Stepwise mutation of a minibinder against an IS200/IS605 family transposase

The target was an IS200/IS605 family transposase from Gammaproteobacteria. The binding site spanned several of its strands and the neighboring loops and helices. All complexes were modeled, so the structures and binding outcomes below are predictions rather than measurements.

Target sequence: MILWSVKKETDIRRGRHCVFLMHVHLVFVTRYRRQIFDHDATEKLRTYFSNVCADFEAELVEMDGEPDHVHLLINYPPKLAISSLVNSLKGVSGRLLRRDRPDIAVRYYYKGVLWSPGYFASSCGGAPISVIRQYIEQQQTPG

Starting 64-residue binder: MTKEEALEIVREKYPGSDFFVIPTKHHYVVFFDDKPNLVVALRKDKDGNVLSMEAFLHPENDYQ

Folding the sequences together gives this model.
């Protein structure tokens, strides 16, 4: 982990905000594991995800797509809530792919839903990020 | 941990579930068709112990 050094106004131009970016690896799965994405859909998804990341002052670093799931590697600023980014990534991509590929939406979307609600998020160090919110507070798994 | 070990663990803990496993750099990530709000991540720690981490997502966060 690289610690940042925040300097006052005199050092603002050295704002290495990208040095303070966090990495997250996300995995999204299609609803019911439907085999949806062809090459064209995958490239469209890449564009949608990149644009969403930019709106959050984040960057899509890598994307690997399979017909039924995607892996995303994203740089994001430390104050960004991952759940907010994920909600937008899923929501925007689902709506735009439905717009741009209505053949896919008619065939595979269930009630307008592209993605399964579950997703995986992990930090660069490989520690899973607490997936969410106050009501998913701790994992009290047997084990 | 091998993928086969991960499969065995999931079959034992969630008998009868329909699931699939996606390998990542540090974990085997498990998604369930019959439990779409559940995600499980499996790995071994430095001592060889199996760590299982579960997360449940609120259904209202499904995008429609």
């Amino acid at each position: 982990m690289i610690l940042w050094s925040v300097k006052k106004e005199t050092d603002i131009r050295r704002g290495r905000h990208c040095v303070f970016l966090m990495h997250v690896h996300l995995v999204f799965v299609t609803r019911y594991r439907r085999q949806i994405f062809d090459h064209d859909a995958t490239e469209k998804l890449r564009t949608y995800f990149s644009n969403v990341c930019a709106d959050f002052e984040a960057e899509l670093v890598e994307m690997d797509g399979e017909p039924d799931h995607v892996h995303l590697l994203i740089n994001y600023p430390p104050k960004l809530a991952i759940s907010s980014l994920v909600n937008s990534l899923k929501g925007v991509s689902g709506r735009l792919l439905r717009r741009d590929r209505p053949d896919i939406a008619v065939r595979y979307y269930y009630k307008g839903v592209l993605w399964s609600p579950g997703y995986f998020a992990s930090s660069c160090g490989g520690a899973p990020i607490s997936v969410i919110r106050q009501y998913i507070e701790q994992q009290q798994t047997p084990g | 941990m091998t993928k086969e070990e991960a499969l065995e663990i999931v079959r034992e803990k969630y008998p009868g579930s329909d699931f699939f496993v996606i390998p990542t750099k540090h974990h085997y990530v498990v998604f369930f068709d019959d439990k779409p709000n559940l995600v499980v991540a499996l790995r071994k720690d430095k001592d060889g112990n199996v760590l299982s981490m579960e997360a449940f997502l609120h259904p209202e966060n499904d995008y429609q």

The first step combined the binder mutations F20D and E54L. Phe20 had rested against target Val29 and Arg33, while Glu54 had no stable partner. The variant was predicted to lose affinity and could not be placed reliably on the target. Replacing an aromatic ring with a short, charged side chain may have removed useful packing, but the two mutations were not separated.

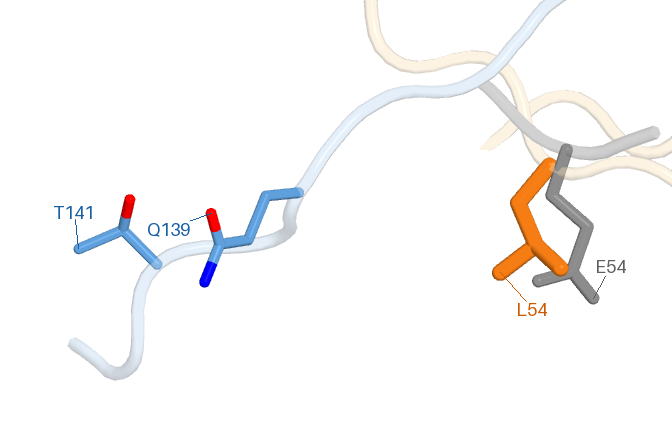
E54L near target Gln139 and Thr141, with the old side chain gray, the new one orange and target residues blue. Here and below, any dashes link polar atoms that lie close in one sampled model; the discussion ignores those that don't recur across predictions.

Step 2 introduced I9L in the binder's first helix, where Ile9 made no lasting target contact. Our model suggested that I9L greatly enhanced recognition, and it became the best design so far. Leu9 also stayed clear of the target, but the pose shifted. Binder Phe56 reached target Arg133, and binder His58 met target Gly118 and hydrogen-bonded to the Tyr119 backbone. Binder Met53 and Leu57 released target Pro128 and Tyr119, respectively. Leucine, which suits helices better than isoleucine, may have acted indirectly through the binder's own packing.

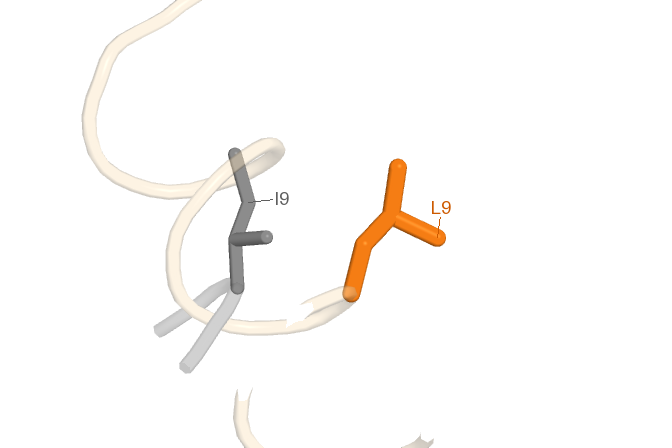
I9L, with no target residue close enough to be drawn.

Step 3 added H27F and V29I to the I9L design. Both original strand residues touched target Phe120, and His27 also hydrogen-bonded to the target Gly126 backbone. The pair rendered the binder less potent in the prediction and was dropped. Phe27 extended to target Ala127 and Pro128, and Ile29 to target Val27, yet this packing may not have repaid the hydrogen bond, which phenylalanine cannot form.

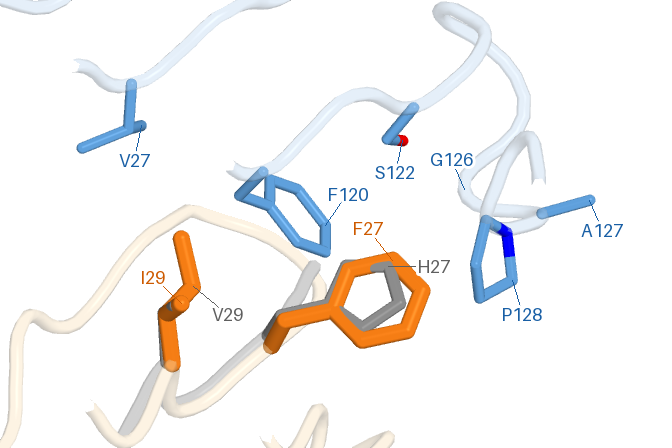
H27F and V29I with target Val27, Phe120, Gly126, Ala127 and Pro128.

Step 4 made F31Y, at a binder strand position lying against target Val27 and Val29. The mutation likely disfavored complex formation in the model and was not kept. Tyr31 retained that packing, reached target Tyr119 and hydrogen-bonded to the backbone of target Val27 and Phe120. These contacts did not explain the loss, although stripping water from a hydroxyl in nonpolar surroundings can be costly.

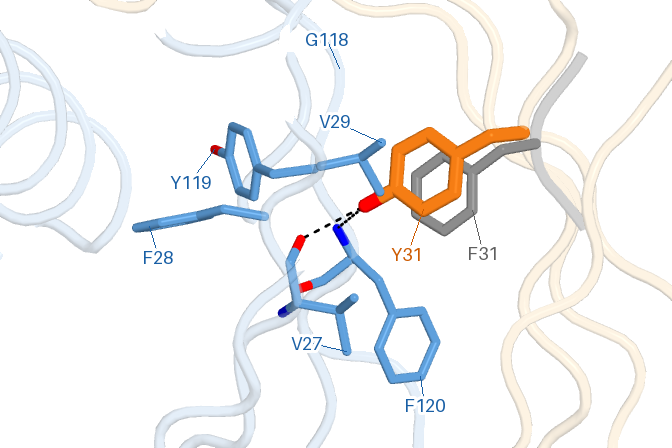
F31Y with target Val27, Val29, Tyr119 and Phe120.

Step 5 tested P36E in a binder loop. Pro36 sat against target Pro117, and its backbone hydrogen-bonded to target Ser116 and Gly118. The variant was expected to lose much of its affinity and was rejected. No dependable binding mode emerged. Proline restricts the backbone and may have held this loop in shape for those bonds, which a flexible, charged glutamate would do poorly.

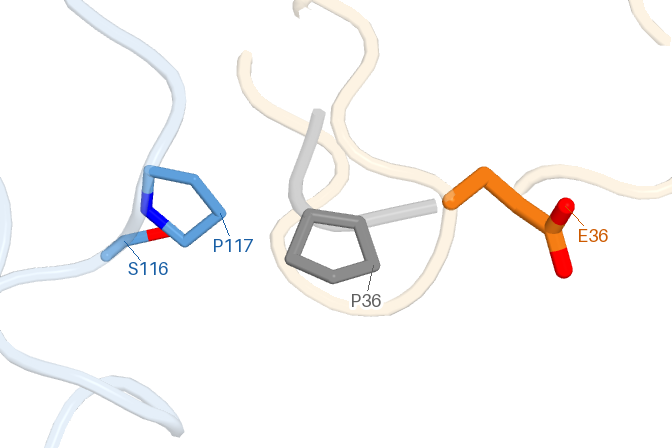
P36E laid onto the earlier design's pose, with target Ser116 and Pro117.

Step 6 paired F56H with Y63F. Binder Phe56 contacted target Pro128 and Arg133, and Tyr63, near the binder's C-terminus, contacted target Asn87 and Lys90. Our model suggested little effect on recognition, so the I9L design was retained. His56 moved to target Ser130 and Tyr135, Phe63 had no persistent partner, and a salt bridge from binder Glu54 to target Arg133 disappeared. The original contacts thus seemed replaceable.

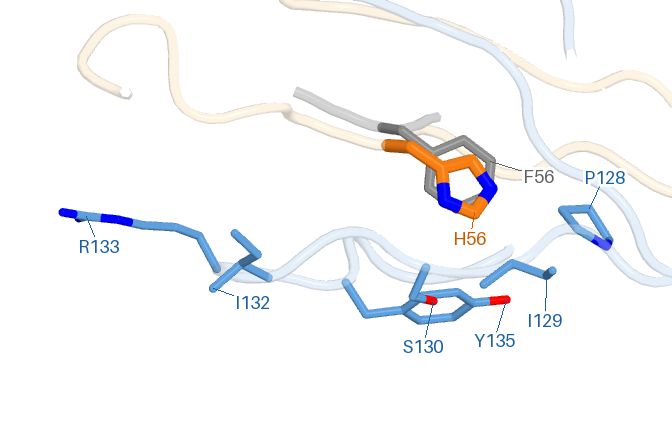
F56H with target Pro128, Ser130, Arg133 and Tyr135.

Step 7 combined F31V and Y63L, replacing the binder's rings against target Val27 and Val29 and against target Asn87 and Lys90. Together they made the binder less potent by prediction and were discarded. Val31 only grazed target Val29, and Leu63 disengaged. Since position 63 had disengaged without net cost in step 6, the smaller side chain at position 31 was the likelier cause.

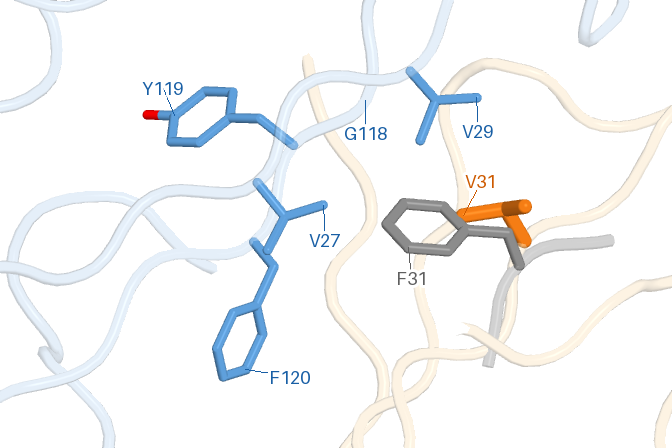
F31V with target Val27, Val29, Tyr119 and Phe120.

Step 8 changed two binder loop histidines, through H26I and H58L. His26 touched target Gly126, while His58 lay on target Gly118 and Tyr119 and bonded to the latter's backbone. The pair was computed to disfavor complex formation strongly and was dropped. Ile26 still touched Gly126, and Leu58 added target Ile132 but lacked the hydrogen bond. Binder Phe56 also left target Arg133. Either position may have needed something a branched aliphatic side chain lacks, such as a flat ring.

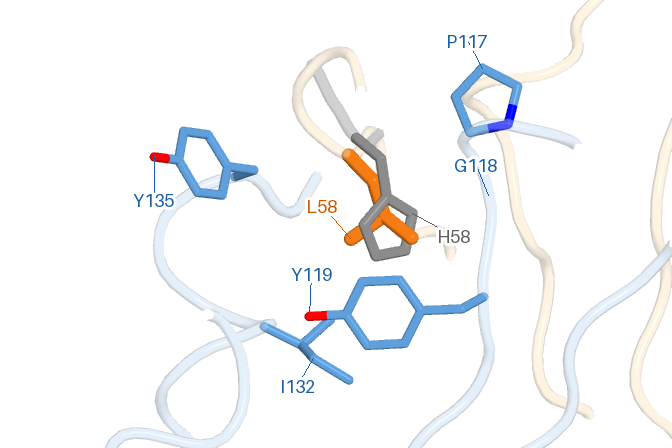
H58L with target Gly118, Tyr119 and Ile132.

Step 9 joined L57M to H58F. Binder Leu57 had no regular partner, whereas His58 made the Gly118 and Tyr119 contacts just described. The variant was predicted to keep roughly the affinity of the best design so far, without replacing it. The pose shifted and Met57 remained unengaged. Phe58 covered both target residues without a hydrogen bond, suggesting that ring packing could suffice.

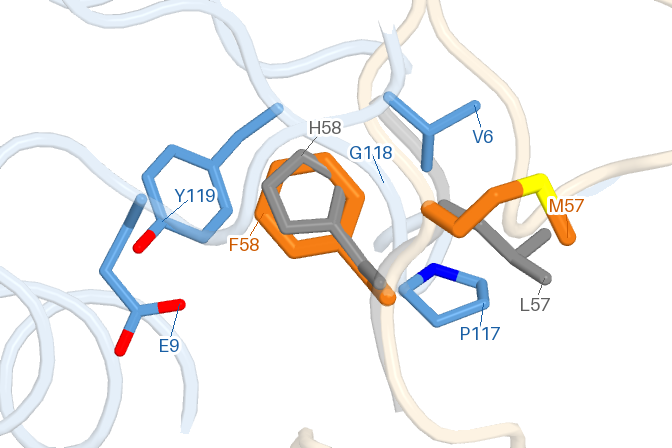
L57M and H58F, with the old binder laid onto the new pose, near target Pro117, Gly118 and Tyr119.

Step 10 made V29A, at a binder strand position facing target Phe120. Our model suggested essentially unchanged recognition, and the mutation was not adopted at this step. Ala29 still touched Phe120, which binder Thr24 and Val39 now also reached, apparently compensating for the smaller side chain. Binder Tyr63 gained a hydrogen bond to target Asn87, while binder Phe56 lost target Arg133.

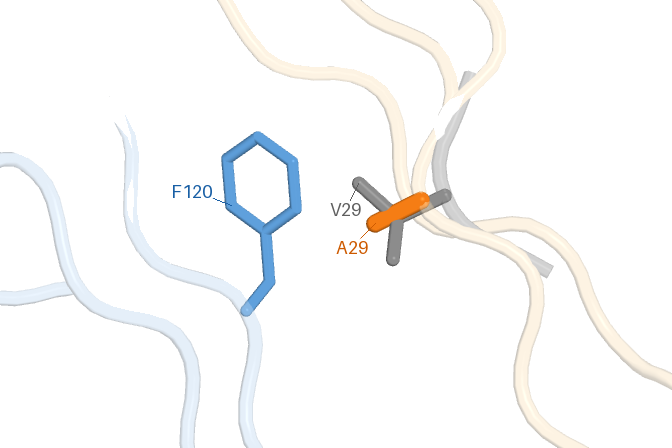
V29A with target Phe120.

Step 11 combined K13M and Y63N. Lys13, on the binder's first helix, formed a salt bridge with target Glu137, and Tyr63 leaned on target Asn87 and Lys90. The pair lowered predicted potency and was set aside. Met13 touched target Gln140 instead, and Asn63 kept only Lys90. Loss of the charge pair was a plausible cause, though not isolated here.

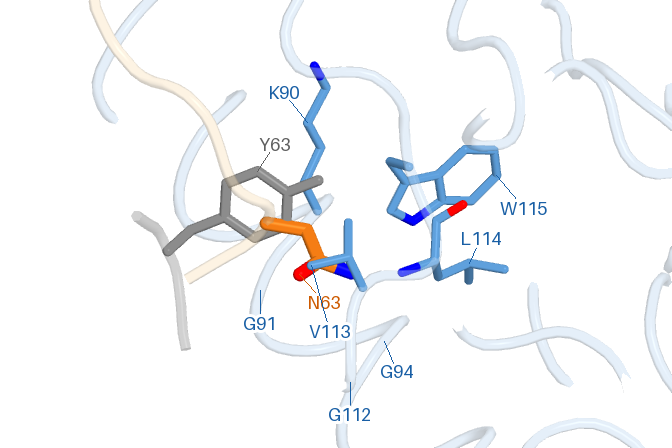
Y63N with target Lys90, Gly91, Val113 and Trp115.

Step 12 tested H58F alone, again replacing the histidine on target Gly118 and Tyr119. It likely left modeled complex formation about unaffected, and the I9L design stood. Phe58 preserved the packing and added target Ile132. The histidine's hydrogen bond therefore appeared dispensable when another ring took its place.

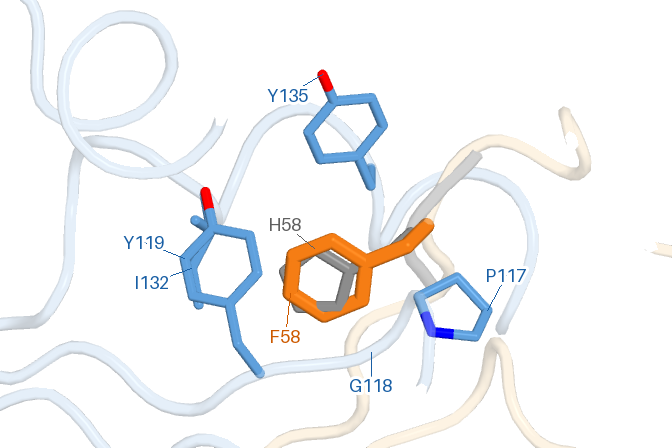
H58F with target Gly118, Tyr119 and Ile132.

Step 13 introduced K13V alone, at the binder lysine paired with target Glu137. The variant was expected to lose affinity and was not retained. Val13 found no lasting partner. Together with step 11, this suggested that the long, positive side chain helped, although valine's poor fit to helices may also have contributed.

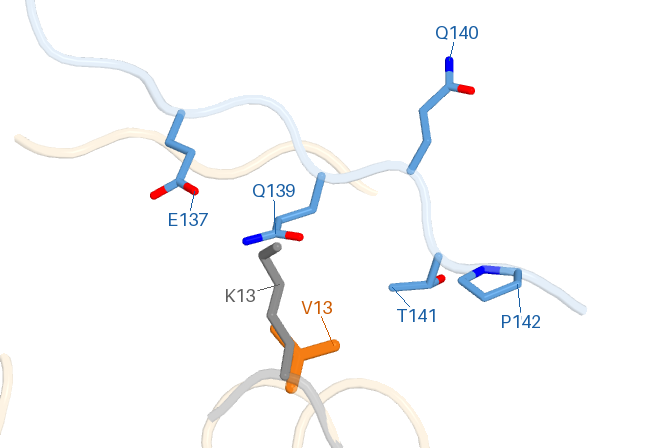
K13V with target Glu137, Gln139 and Gln140.

Step 14 paired H27L with H58Y, replacing the binder histidines bonded to the backbone of target Gly126 and Tyr119, respectively. Our model suggested that the pair severely hindered recognition, and it was rejected. Tyr58 kept its predecessor's contacts, but Leu27 lost Gly126 and lay on target Phe120 and Pro128. Binder Val39 and Ala41 left target Tyr119 and Phe120, despite new backbone bonds to target Gln139 and Thr141 elsewhere. As in step 3, suspicion fell on the loss of His27.

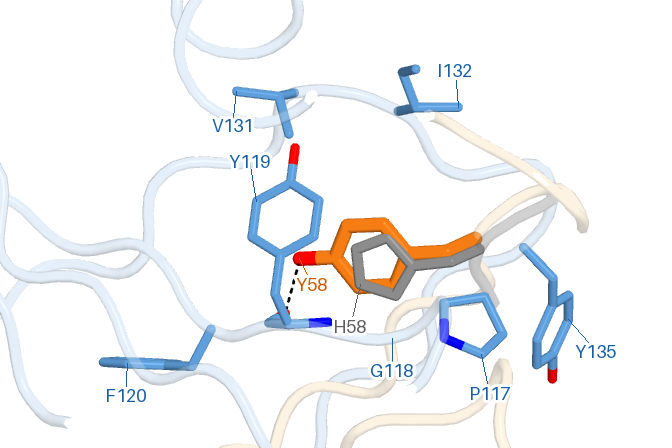
H58Y with target Gly118, Tyr119 and Phe120.

Step 15 combined F31V and P59N. Binder Phe31 covered target Val27 and Val29, while the loop residue Pro59 just brushed target Pro117. The mutations rendered the binder less potent in the model and were dropped. Val31 reached only Val29, Asn59 had no stable partner, and the salt bridge to target Arg133 was lost. Echoing step 7, valine seemed too small for this hydrophobic patch.

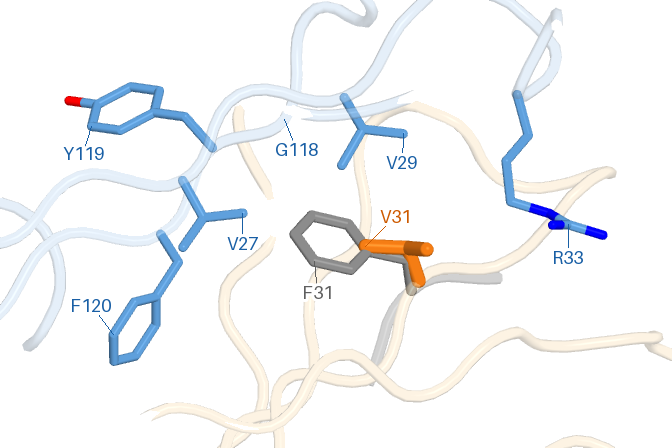
F31V with target Val27, Val29, Tyr119 and Phe120.

Step 16 brought together V29I and H58F, at the binder positions facing target Phe120 and target Gly118 and Tyr119. The pair was predicted to leave complex formation much as it was and was not adopted. Ile29 gained target Val27 as binder Ile22 lost it, and Phe58 packed as the histidine had. This apparent tolerance of isoleucine pointed further to H27F as the liability in step 3.

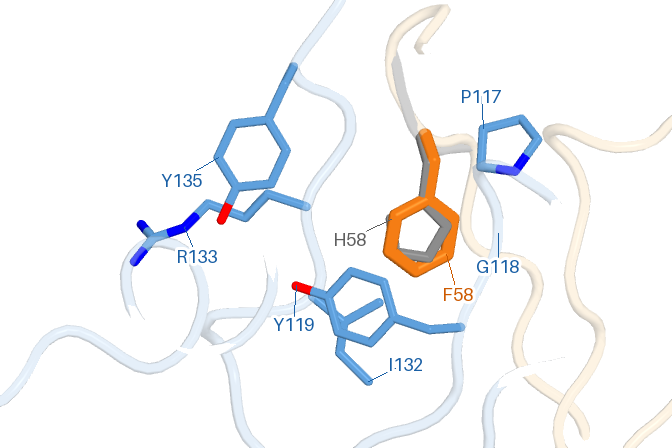
H58F with target Gly118, Tyr119 and Ile132.

Step 17 tested E12K with I22R. Glu12, in the binder's helix, had no consistent partner, while Ile22, on its first strand, rested on target Val27 and His69. The variant was predicted to suffer a large loss of affinity and was discarded. Lys12 stayed unengaged. Arg22 formed a salt bridge with target Asp68 and a hydrogen bond to His69, but left Val27. The pose shifted, and binder Glu54 and Phe56 lost target Arg133. The new polar contacts may not have offset the lost nonpolar fit, though E12K could also have contributed.

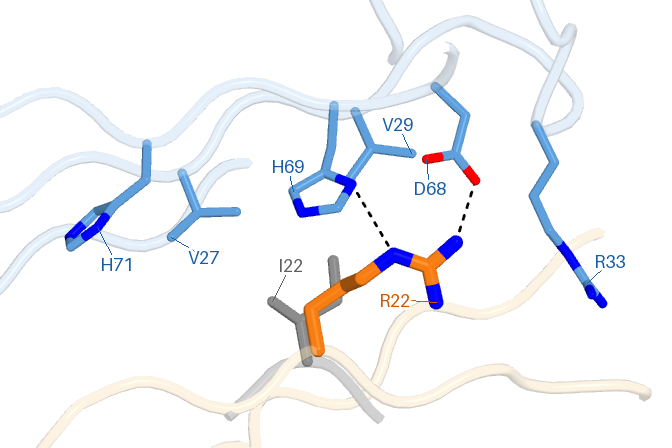
I22R with target Val27, Asp68 and His69.

Step 18 combined V29A and E60D. Binder Val29 touched target Phe120, and the loop residue Glu60 had no enduring contact. Our model suggested that the pair enhanced recognition, and both were kept. Binder Thr24 and Val39 again joined Ala29 on Phe120, binder Asn61 hydrogen-bonded to target Asn87, and the salt bridge to target Arg133 was lost. Asp60 remained unengaged. Because V29A alone had been neutral, the gain probably required E60D, perhaps through a change in loop shape.

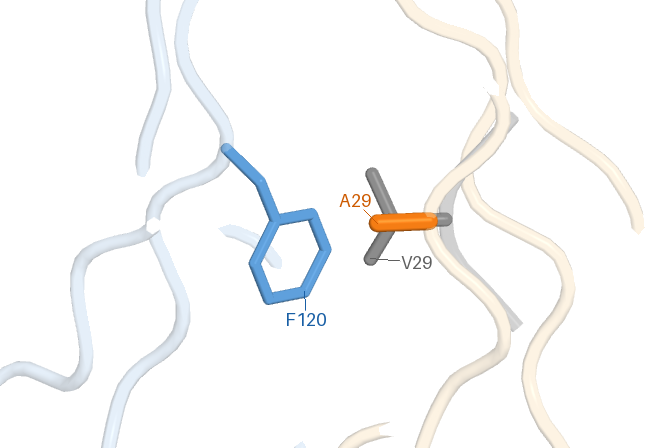
V29A with target Phe120.

The best design overall carried I9L, V29A and E60D. It had a confidently modeled interface and was predicted to bind far better than the starting design.

Final binder sequence: MTKEEALELVREKYPGSDFFVIPTKHHYAVFFDDKPNLVVALRKDKDGNVLSMEAFLHPDNDYQ

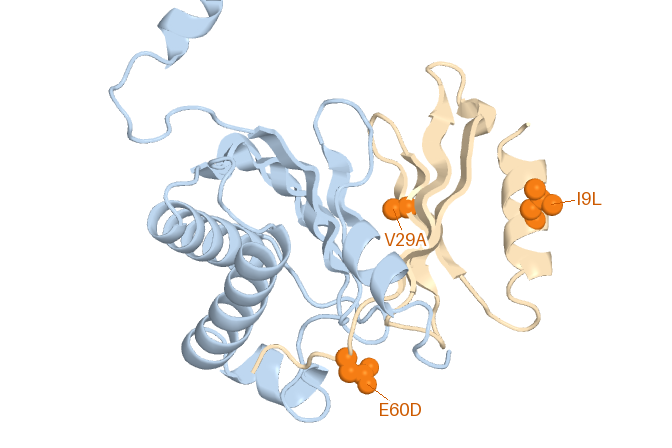
The final complex, with the target pale blue, the binder pale orange and side chains that differ from the start as orange spheres.

Overall, the predictions favored a largely nonpolar binder sheet against target Val27, Val29 and Gly118 to Phe120, flanked by hydrogen bonds to the target backbone. On the binder, they supported phenylalanine at position 31, rather than tyrosine or valine, and proline at position 36 beside target Ser116 to Gly118. Lys13, able to pair with target Glu137, was also preferred. Evidence from paired mutations favored His27 for bonding to target Gly126, and retention of Phe20, Ile22 and His26. Binder position 58 accepted histidine or phenylalanine, position 29 accepted small to medium nonpolar residues, and positions 56 and 63 appeared more forgiving. Leu9 and, in combination with Ala29, Asp60 were favored without touching the target. The predictions argued against placing charges at binder positions 20, 22 and 36, and against assuming that an added hydrogen bond or salt bridge would improve binding.